Mutations in a nanobody directed at sigma-54

The target is RNA polymerase subunit sigma-54 from Cryomorphaceae.

Target sequence, possibly a single domain: MDKTIQPVNFNASQDLLIHVGEIFDKLDKFNDKIVSADIYLKSLRETPTKEKKIEVRLFIPGKDIFIEQQADSFISAAQQAFDRLKVIIIKDKEKQKSY

Starting nanobody, numbered sequentially along the chain: QVQLVESGGGLVQAGDSLRLSCAASGRTDILFNMAWFRQAPGKEREFVAAILLVGGKTYYADSVRGRFTISKDNAKNTVNLRMNSLKSEDTAIYYCAASQGILGRHALRPERYNYWGQGTQVTVSS

The predicted pose of the binder on its target:
């Protein structure tokens, strides 16, 4: 899938953005209709366990799927977001086949 | 924190070639995409070409595809635009731009770029 990965109001390392991209590339294995993803990384003024947020919008023909996930790190937030999206896009694919 | 300086503009004849360079300085470790945009008098700024600095993926406007080549030098902080078969319609101020993010399909969108150069004039006479 095509990806946009943008840090919001902070400077991200190359390793961080590349790793985030690799995590979400794995979604293609579960749904081959994903066109693109827009991914935003935000640092929050929160407790340490919720200080990083990732916002993900998946573009699938006919719909957008949006989630956000907070964690103590961007990688942890990305992994948790991936797990939630995986469930959603598997259910979406199964629903399209159920006729 | 990041400065972009364009060079290589000038006056040329239609059919000629020209090479633009963009040198980035400062916090260049935070840059992921670089691009060229251009603006002709009385027109909106238009996308020309972009490159992802890691991996070297390139994007071109249809109007320049096959004539222009964006590349990065072995020095990671310099991006070039080689312009072949120039036309009078290519006359514009050419701007270098850089982004702190991986832009993908949004690489053609000027609002996604955080840093801009001052521009270099390219004039193509017939």
């Amino acid at each position: 899938m095509d990806k946009t990965i943008q840090p919001v109001n902070f400077n991200a390392s190359q390793d961080l953005l590349i790793h985030v991209g690799e995590i979400f590339d794995k979604l293609d294995k579960f749904n081959d209709k994903i066109v693109s993803a827009d991914i935003y990384l935000k640092s929050l003024r929160e407790t340490p366990t919720k200080e990083k947020k990732i916002e993900v919008r998946l573009f699938i023909p006919g719909k957008d799927i949006f989630i956000e996930q907070q964690a103590d790190s961007f990688i942890s937030a990305a992994q948790q977001a991936f797990d939630r999206l995986k469930v959603i896009i598997i259910k979406d694919k199964e629903k399209q086949k159920s006729y | 924190q990041v400065q972009l300086v364009e060079s290589g503009g000038g006056l040329v004849q239609a059919g000629d070639s020209l090479r633009l360079s963009c040198a980035a300085s400062g916090r260049t470790d935070i840059l992921f995409n670089m691009a060229w945009f251009r603006q002709a008098p009385g027109k909106e700024r238009e996308f020309v070409a972009a490159i992802l600095l890691v991996g070297g993926k390139t994007y071109y406007a249809d109007s320049v595809r096959g004539r222009f080549t964006i590349s990065k030098d072995n020095a990671k902080n310099t991006v070039n635009l080689r312009m072949n078969s120039l036309k009078s319609e290519d006359t514009a101020i050419y701007y270098c731009a850089a982004s702190q993010g991986i832009l993908g399909r949004h690489a053609l969108r000027p609002e996604r770029y955080n840093y801009w150069g001052q521009g270099t004039q390219v004039t193509v006479s017939s």

All structures, and all judgments of whether a mutation strengthens, weakens or maintains binding, come from computation rather than measurement.

The first candidate has alanine in place of the nanobody's Arg27 and leucine in place of Phe32, both in CDR1, and scores below the starting design. Alanine loses a marginal contact with target Asn11, while leucine, like phenylalanine, rests against target Gln14 and Leu17. New hydrogen bonds from the CDR1 backbone to that glutamine apparently do not compensate, and neither mutation can be blamed alone. The start remains the working design.

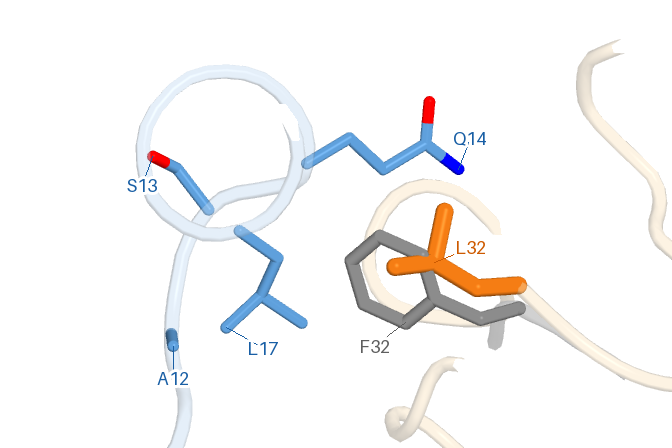
Leucine (orange) in place of Phe32 (gray), with target Ala12, Ser13, Gln14 and Leu17 (blue). The close-ups each come from a single predicted structure, whose polar contacts are dashed; the text goes by what most predictions agree on, which may be fewer bonds.

Valine in place of Arg112, in CDR3, is strongly disfavored by the calculation. Arginine donates a hydrogen bond to target Gln6, which a short, nonpolar side chain cannot do. That loss may be responsible, although the mutant complex cannot be modelled reliably.

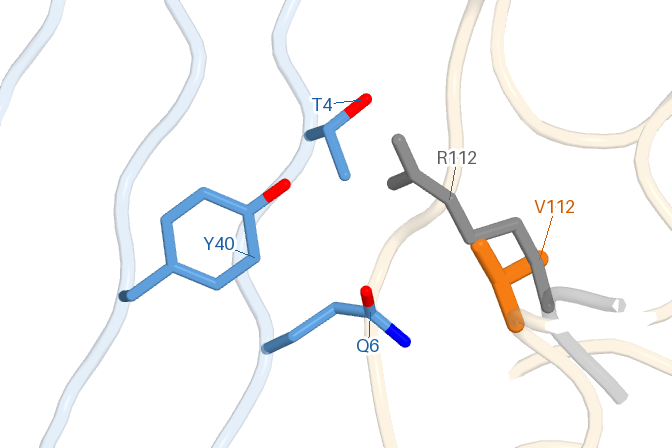
Valine in place of Arg112, with target Thr4, Gln6 and Tyr40.

Alanine in place of Gly101, also in CDR3, is predicted to boost binding. Glycine only grazes target Ile5, Gln6, Pro7 and Leu17, whereas alanine settles against Gln6. Its methyl group probably fills a small gap and may also steady the loop. Ala101 joins the working design.

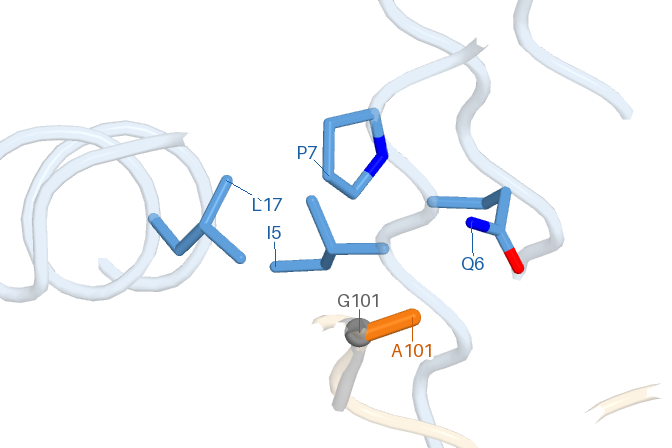
Alanine in place of Gly101, with target Ile5, Gln6, Pro7 and Leu17.

With leucine in place of Ile102, the predicted effect is strongly negative. Isoleucine makes a backbone-to-backbone hydrogen bond with target Ile5 and lies against both that residue and target Leu17. Leucine gives no dependable structure. Since the two are isomers, the site seems to recognize shape as well as hydrophobicity.

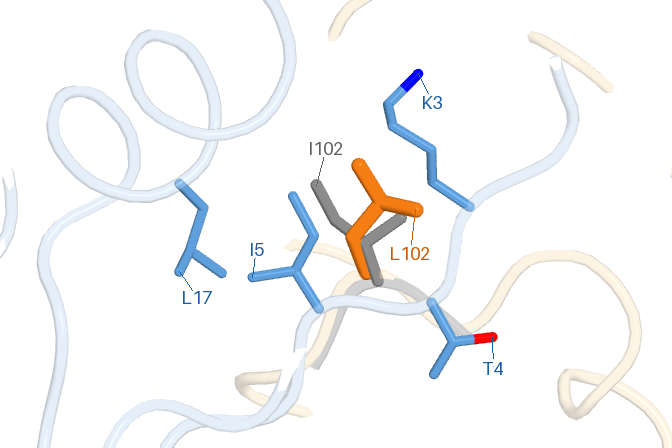
Leucine in place of Ile102, with target Lys3, Thr4, Ile5 and Leu17.

A candidate with tyrosine in place of both Phe32 and Arg105 greatly underperforms in silico. In CDR3, Arg105 forms a salt bridge with target Asp38, hydrogen-bonds to target Ser36 and leans on target Phe59. Tyrosine lacks the charge for that bridge, but the binding mode is uncertain and the two mutations' effects cannot be separated.

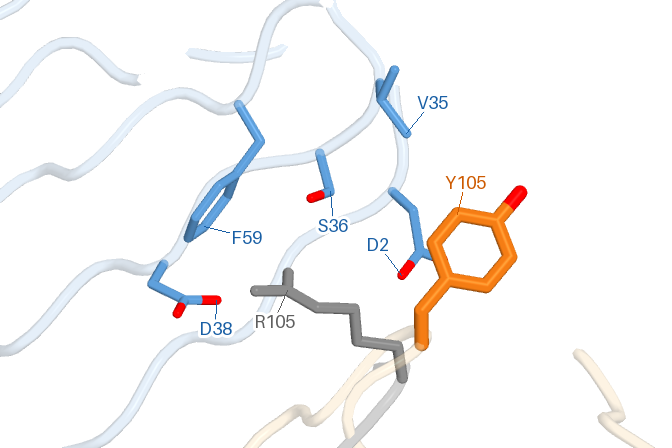
Tyrosine in place of Arg105, with target Asp2, Ser36, Asp38 and Phe59.

Glutamate in place of Gly104 scores far below the working design. A salt bridge to target Lys3 replaces glycine's backbone hydrogen bond with that residue, but the carboxylate also sits near the like charge of target Asp2. The nanobody's His106 loses its contacts with target Thr4 and Asp38. Repulsion and a disturbed loop plausibly outweigh the new ion pair.

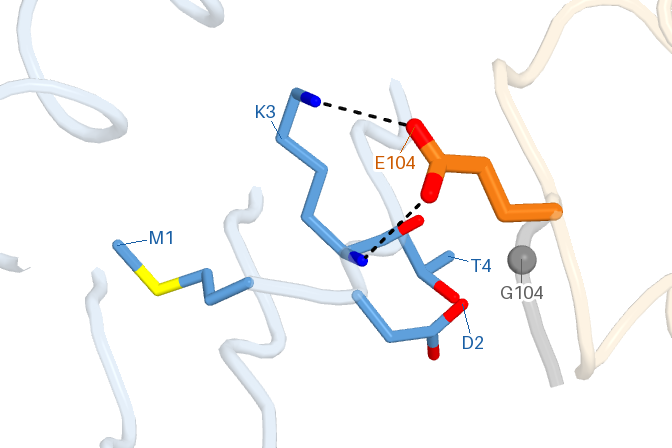
Glutamate in place of Gly104, with target Asp2, Lys3 and Thr4.

Tyrosine in place of Ile30, together with serine in place of Leu31, is predicted to diminish binding sharply. In CDR1, Ile30 lies against target Asn11, while Leu31 has no lasting partner on the target. No trustworthy model of the mutant emerges, so the cause remains open.

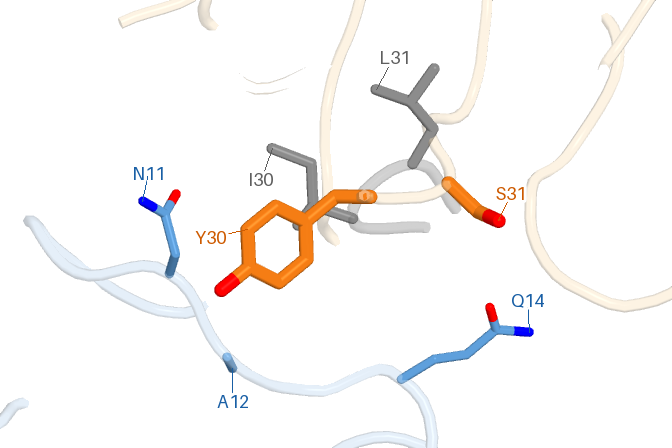
Tyrosine and serine in place of Ile30 and Leu31, with target Asn11, Ala12 and Gln14.

Tyrosine in place of Phe32, now alone, is heavily disfavored by the calculation. The ring still meets target Gln14 and Leu17, and hydrogen bonds appear to the target backbone at Ala12, Ser13 and Gln14. These contacts do not explain the loss. The result does mean that the earlier double-tyrosine outcome cannot simply be assigned to Arg105.

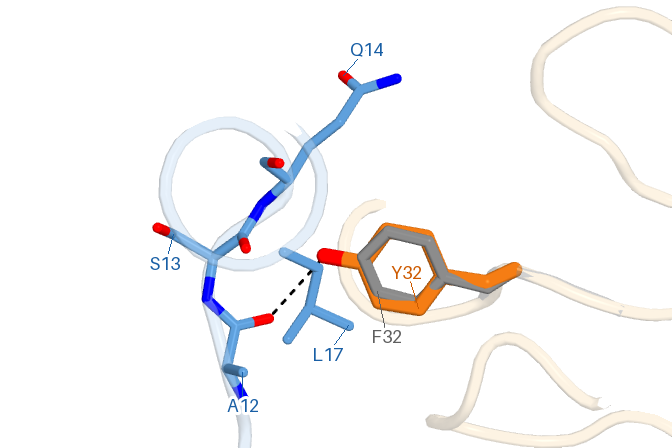
Tyrosine in place of Phe32, with target Ala12, Ser13, Gln14 and Leu17.

Combining methionine in place of Phe32 with tyrosine in place of Gly104 has a negative predicted effect. Methionine keeps contact with target Gln14 and Leu17, and tyrosine exchanges the backbone bond to target Lys3 for packing. On the nanobody, Arg105 gains a salt bridge to target Asp2 but loses its hydrogen bond to target Ser36, and Leu103 loses its backbone bond to target Thr4. This rearrangement may contribute, though neither mutation is isolated.

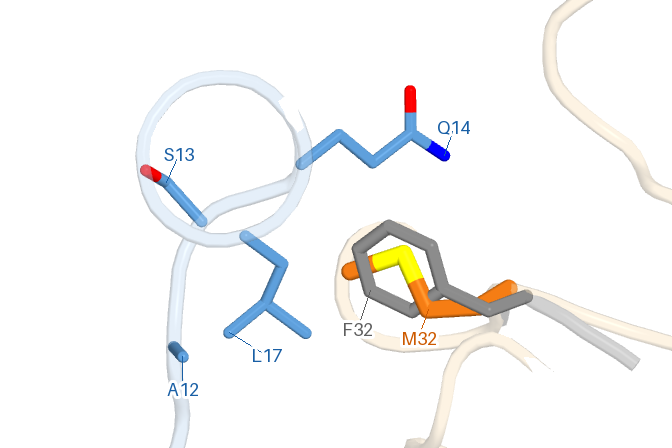
Methionine in place of Phe32, with target Ala12, Ser13, Gln14 and Leu17.

Threonine in place of Arg112 underperforms by a wide margin in silico. In the working design, arginine now hydrogen-bonds to target Tyr40, whereas threonine makes no persistent contact. Taken with the valine result, this suggests that reach or positive charge matters here.

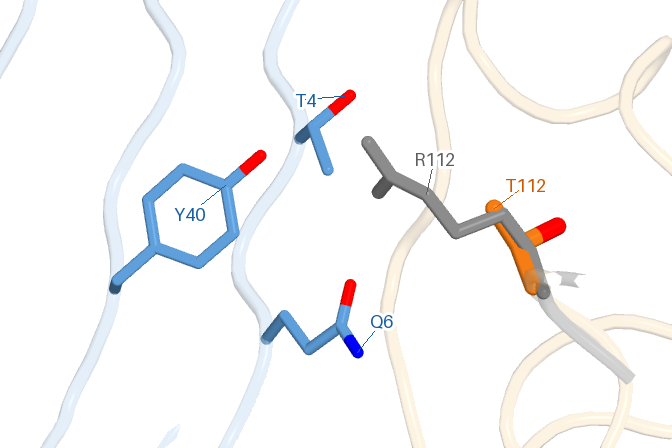
Threonine in place of Arg112, with target Thr4, Gln6 and Tyr40.

With histidine in place of Asp29, the candidate scores far below the working design. This CDR1 aspartate has no stable target contact, and histidine only brushes target Gln14. Its neighbor Ile30, however, loses contact with target Asn11, so aspartate may help shape the loop.

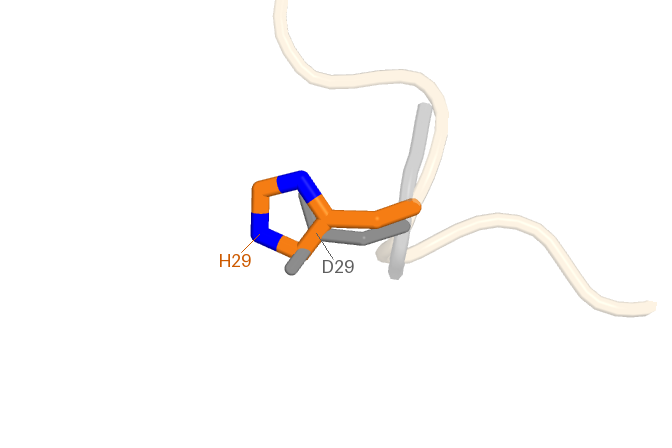
Histidine in place of Asp29, with no target residue close enough to draw.

Lysine in place of Gln100, in CDR3, is favored by the calculation. Both residues hydrogen-bond to target Asn11, so the contacts alone do not explain the gain, though a charged donor may make the stronger bond. Lys100 is carried forward.

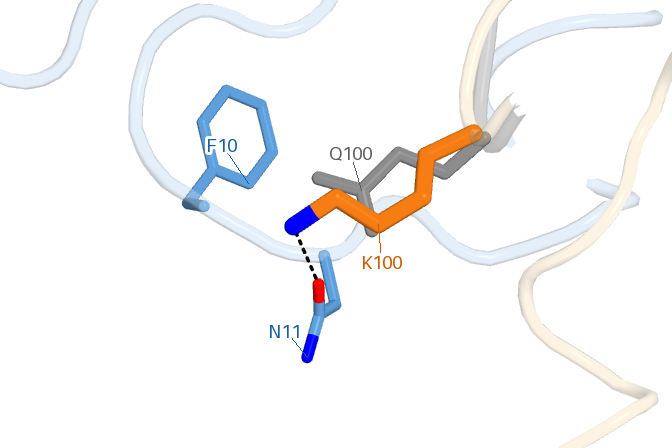
Lysine in place of Gln100, with target Phe10 and Asn11.

A candidate with threonine in place of Asn33 in CDR1 and glutamine in place of Leu52 in CDR2 outperforms the working design in silico. Neither original residue engages the target consistently, nor does threonine, and glutamine merely skims target Lys3. The contacts offer no clear reason for the gain, and both mutations are kept as a pair.

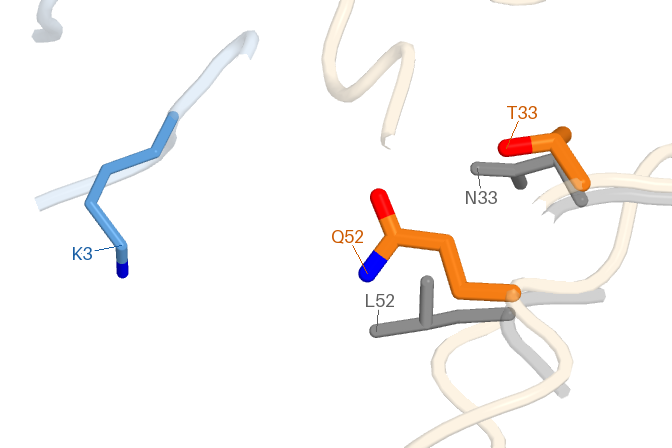
Threonine and glutamine in place of Asn33 and Leu52, with target Lys3.

Tyrosine in place of Gly104, on its own, is predicted to diminish binding greatly. Glycine lightly touches the target's N-terminal strand, whereas tyrosine presses against target Asp2, Lys3 and Ser36 and hydrogen-bonds to Asp2 and Thr4. Meanwhile, hydrogen bonds vanish from nanobody Tyr59 to target Asp2 and from nanobody Arg105 to target Ser36. The ring appears to gain contacts at its neighbors' expense.

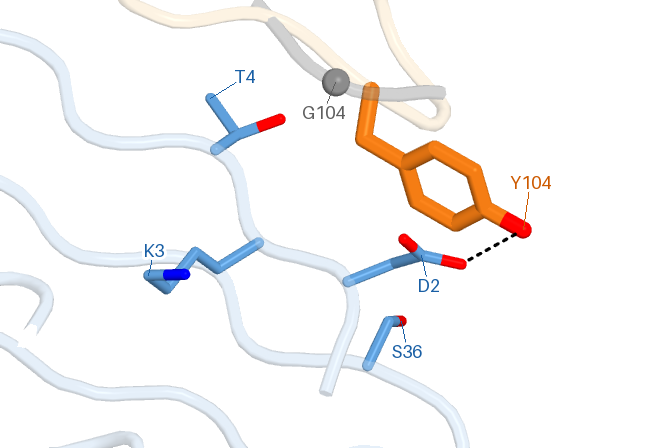
Tyrosine in place of Gly104, with target Asp2, Lys3, Thr4 and Ser36.

Asparagine in place of His106 scores about level with the working design. It preserves the hydrogen bond to target Asp38 and trades packing against target Thr4 for a hydrogen bond. Either polar side chain seems able to serve these partners, and histidine stays.

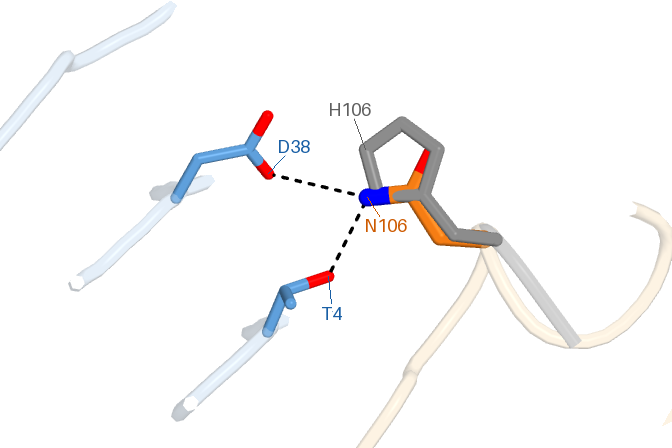
Asparagine in place of His106, with target Thr4 and Asp38.

For glycine in place of Phe32 with arginine in place of Gln52, the predicted effect is strongly negative. Glycine gives up the ring's contacts with target Ala12, Gln14 and Leu17. Arginine forms a salt bridge with target Asp2 and bonds to the backbone of target Lys3, but approaches that lysine's positive charge. Lost packing, repulsion or both could be responsible.

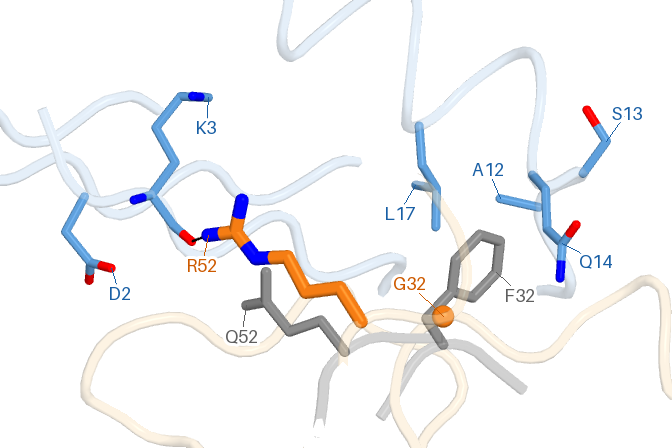
Glycine and arginine in place of Phe32 and Gln52, with target Asp2, Lys3, Gln14 and Leu17.

Methionine in place of Leu103 underperforms in silico. Leucine's backbone hydrogen bond to target Thr4 gives way to simple packing, suggesting that the side chain helps position the CDR3 main chain.

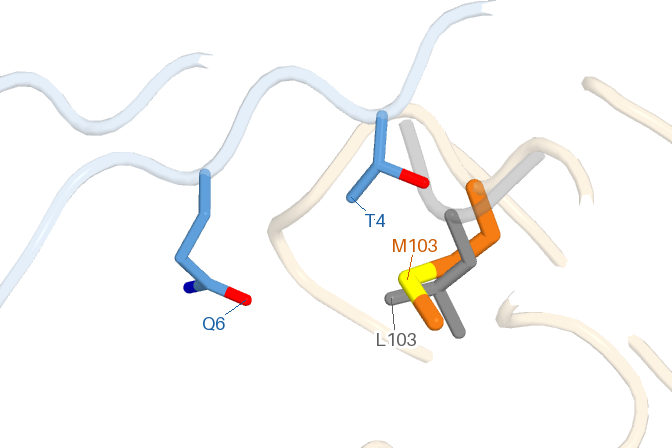
Methionine in place of Leu103, with target Thr4 and Gln6.

Tyrosine in place of Phe32, in a working design that now includes Thr33, Gln52 and Lys100, has a roughly neutral predicted effect. It again hydrogen-bonds to the target backbone from Ala12 to Gln14 and rests on target Gln14 and Leu17. Its earlier penalty may therefore depend on the surrounding sequence. Phenylalanine is retained.

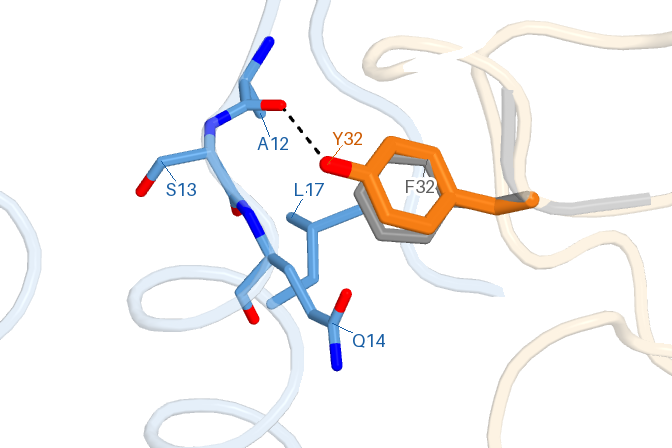
Tyrosine in place of Phe32, with target Ala12, Ser13, Gln14 and Leu17.

Glutamine in place of Lys100, a return to the starting residue, scores below the working design. The hydrogen bond to target Asn11 persists, so the preference again may reflect lysine's charge or length. Lysine stays.

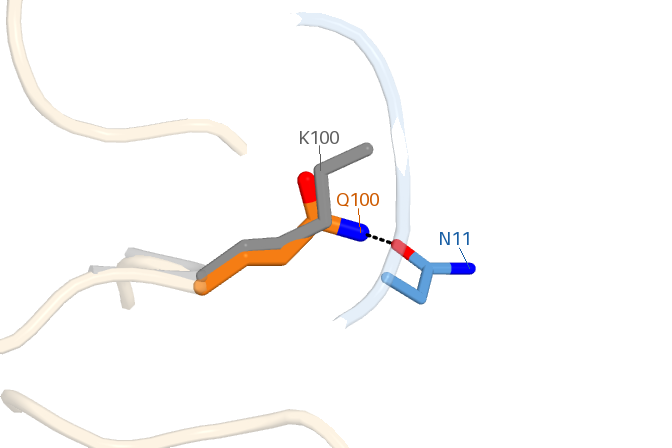
Glutamine in place of Lys100, with target Asn11.

The best design overall carries Thr33, Gln52, Lys100 and Ala101. It scores far above the start, and its interface is predicted with confidence.

Final sequence: QVQLVESGGGLVQAGDSLRLSCAASGRTDILFTMAWFRQAPGKEREFVAAIQLVGGKTYYADSVRGRFTISKDNAKNTVNLRMNSLKSEDTAIYYCAASKAILGRHALRPERYNYWGQGTQVTVSS

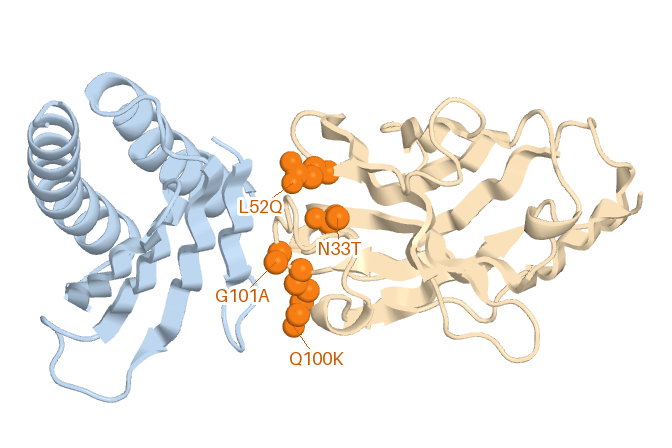
The final complex, with the target pale blue, the nanobody pale orange and the mutated side chains as orange spheres.

For this target, the predictions favor a CDR3 that follows the N-terminal strand, with backbone hydrogen bonds from Ile102, Leu103 and Arg105 to target Ile5, Thr4 and Asp2, respectively. Within that loop they prefer lysine at 100 beside target Asn11, a small methyl group at 101 against target Gln6, isoleucine's branching at 102, leucine at 103 and glycine at 104. Target Asp38 is met by arginine at 105 and a hydrogen-bonding histidine or asparagine at 106, while a long arginine at 112 reaches target Tyr40.

Outside CDR3, the favored designs keep an aromatic ring at 32 against target Gln14 and Leu17, with phenylalanine the more consistent choice. They also retain Asp29, Ile30 and the pairing of Thr33 with Gln52. In CDR2, Val54 lies against target Gln14 and Ile18, and Lys57 and Tyr59 engage target Asp2, although these three positions are untested. The calculations argue against short side chains at 112, bulk or negative charge at 104, and new contacts that come at the cost of existing hydrogen bonds.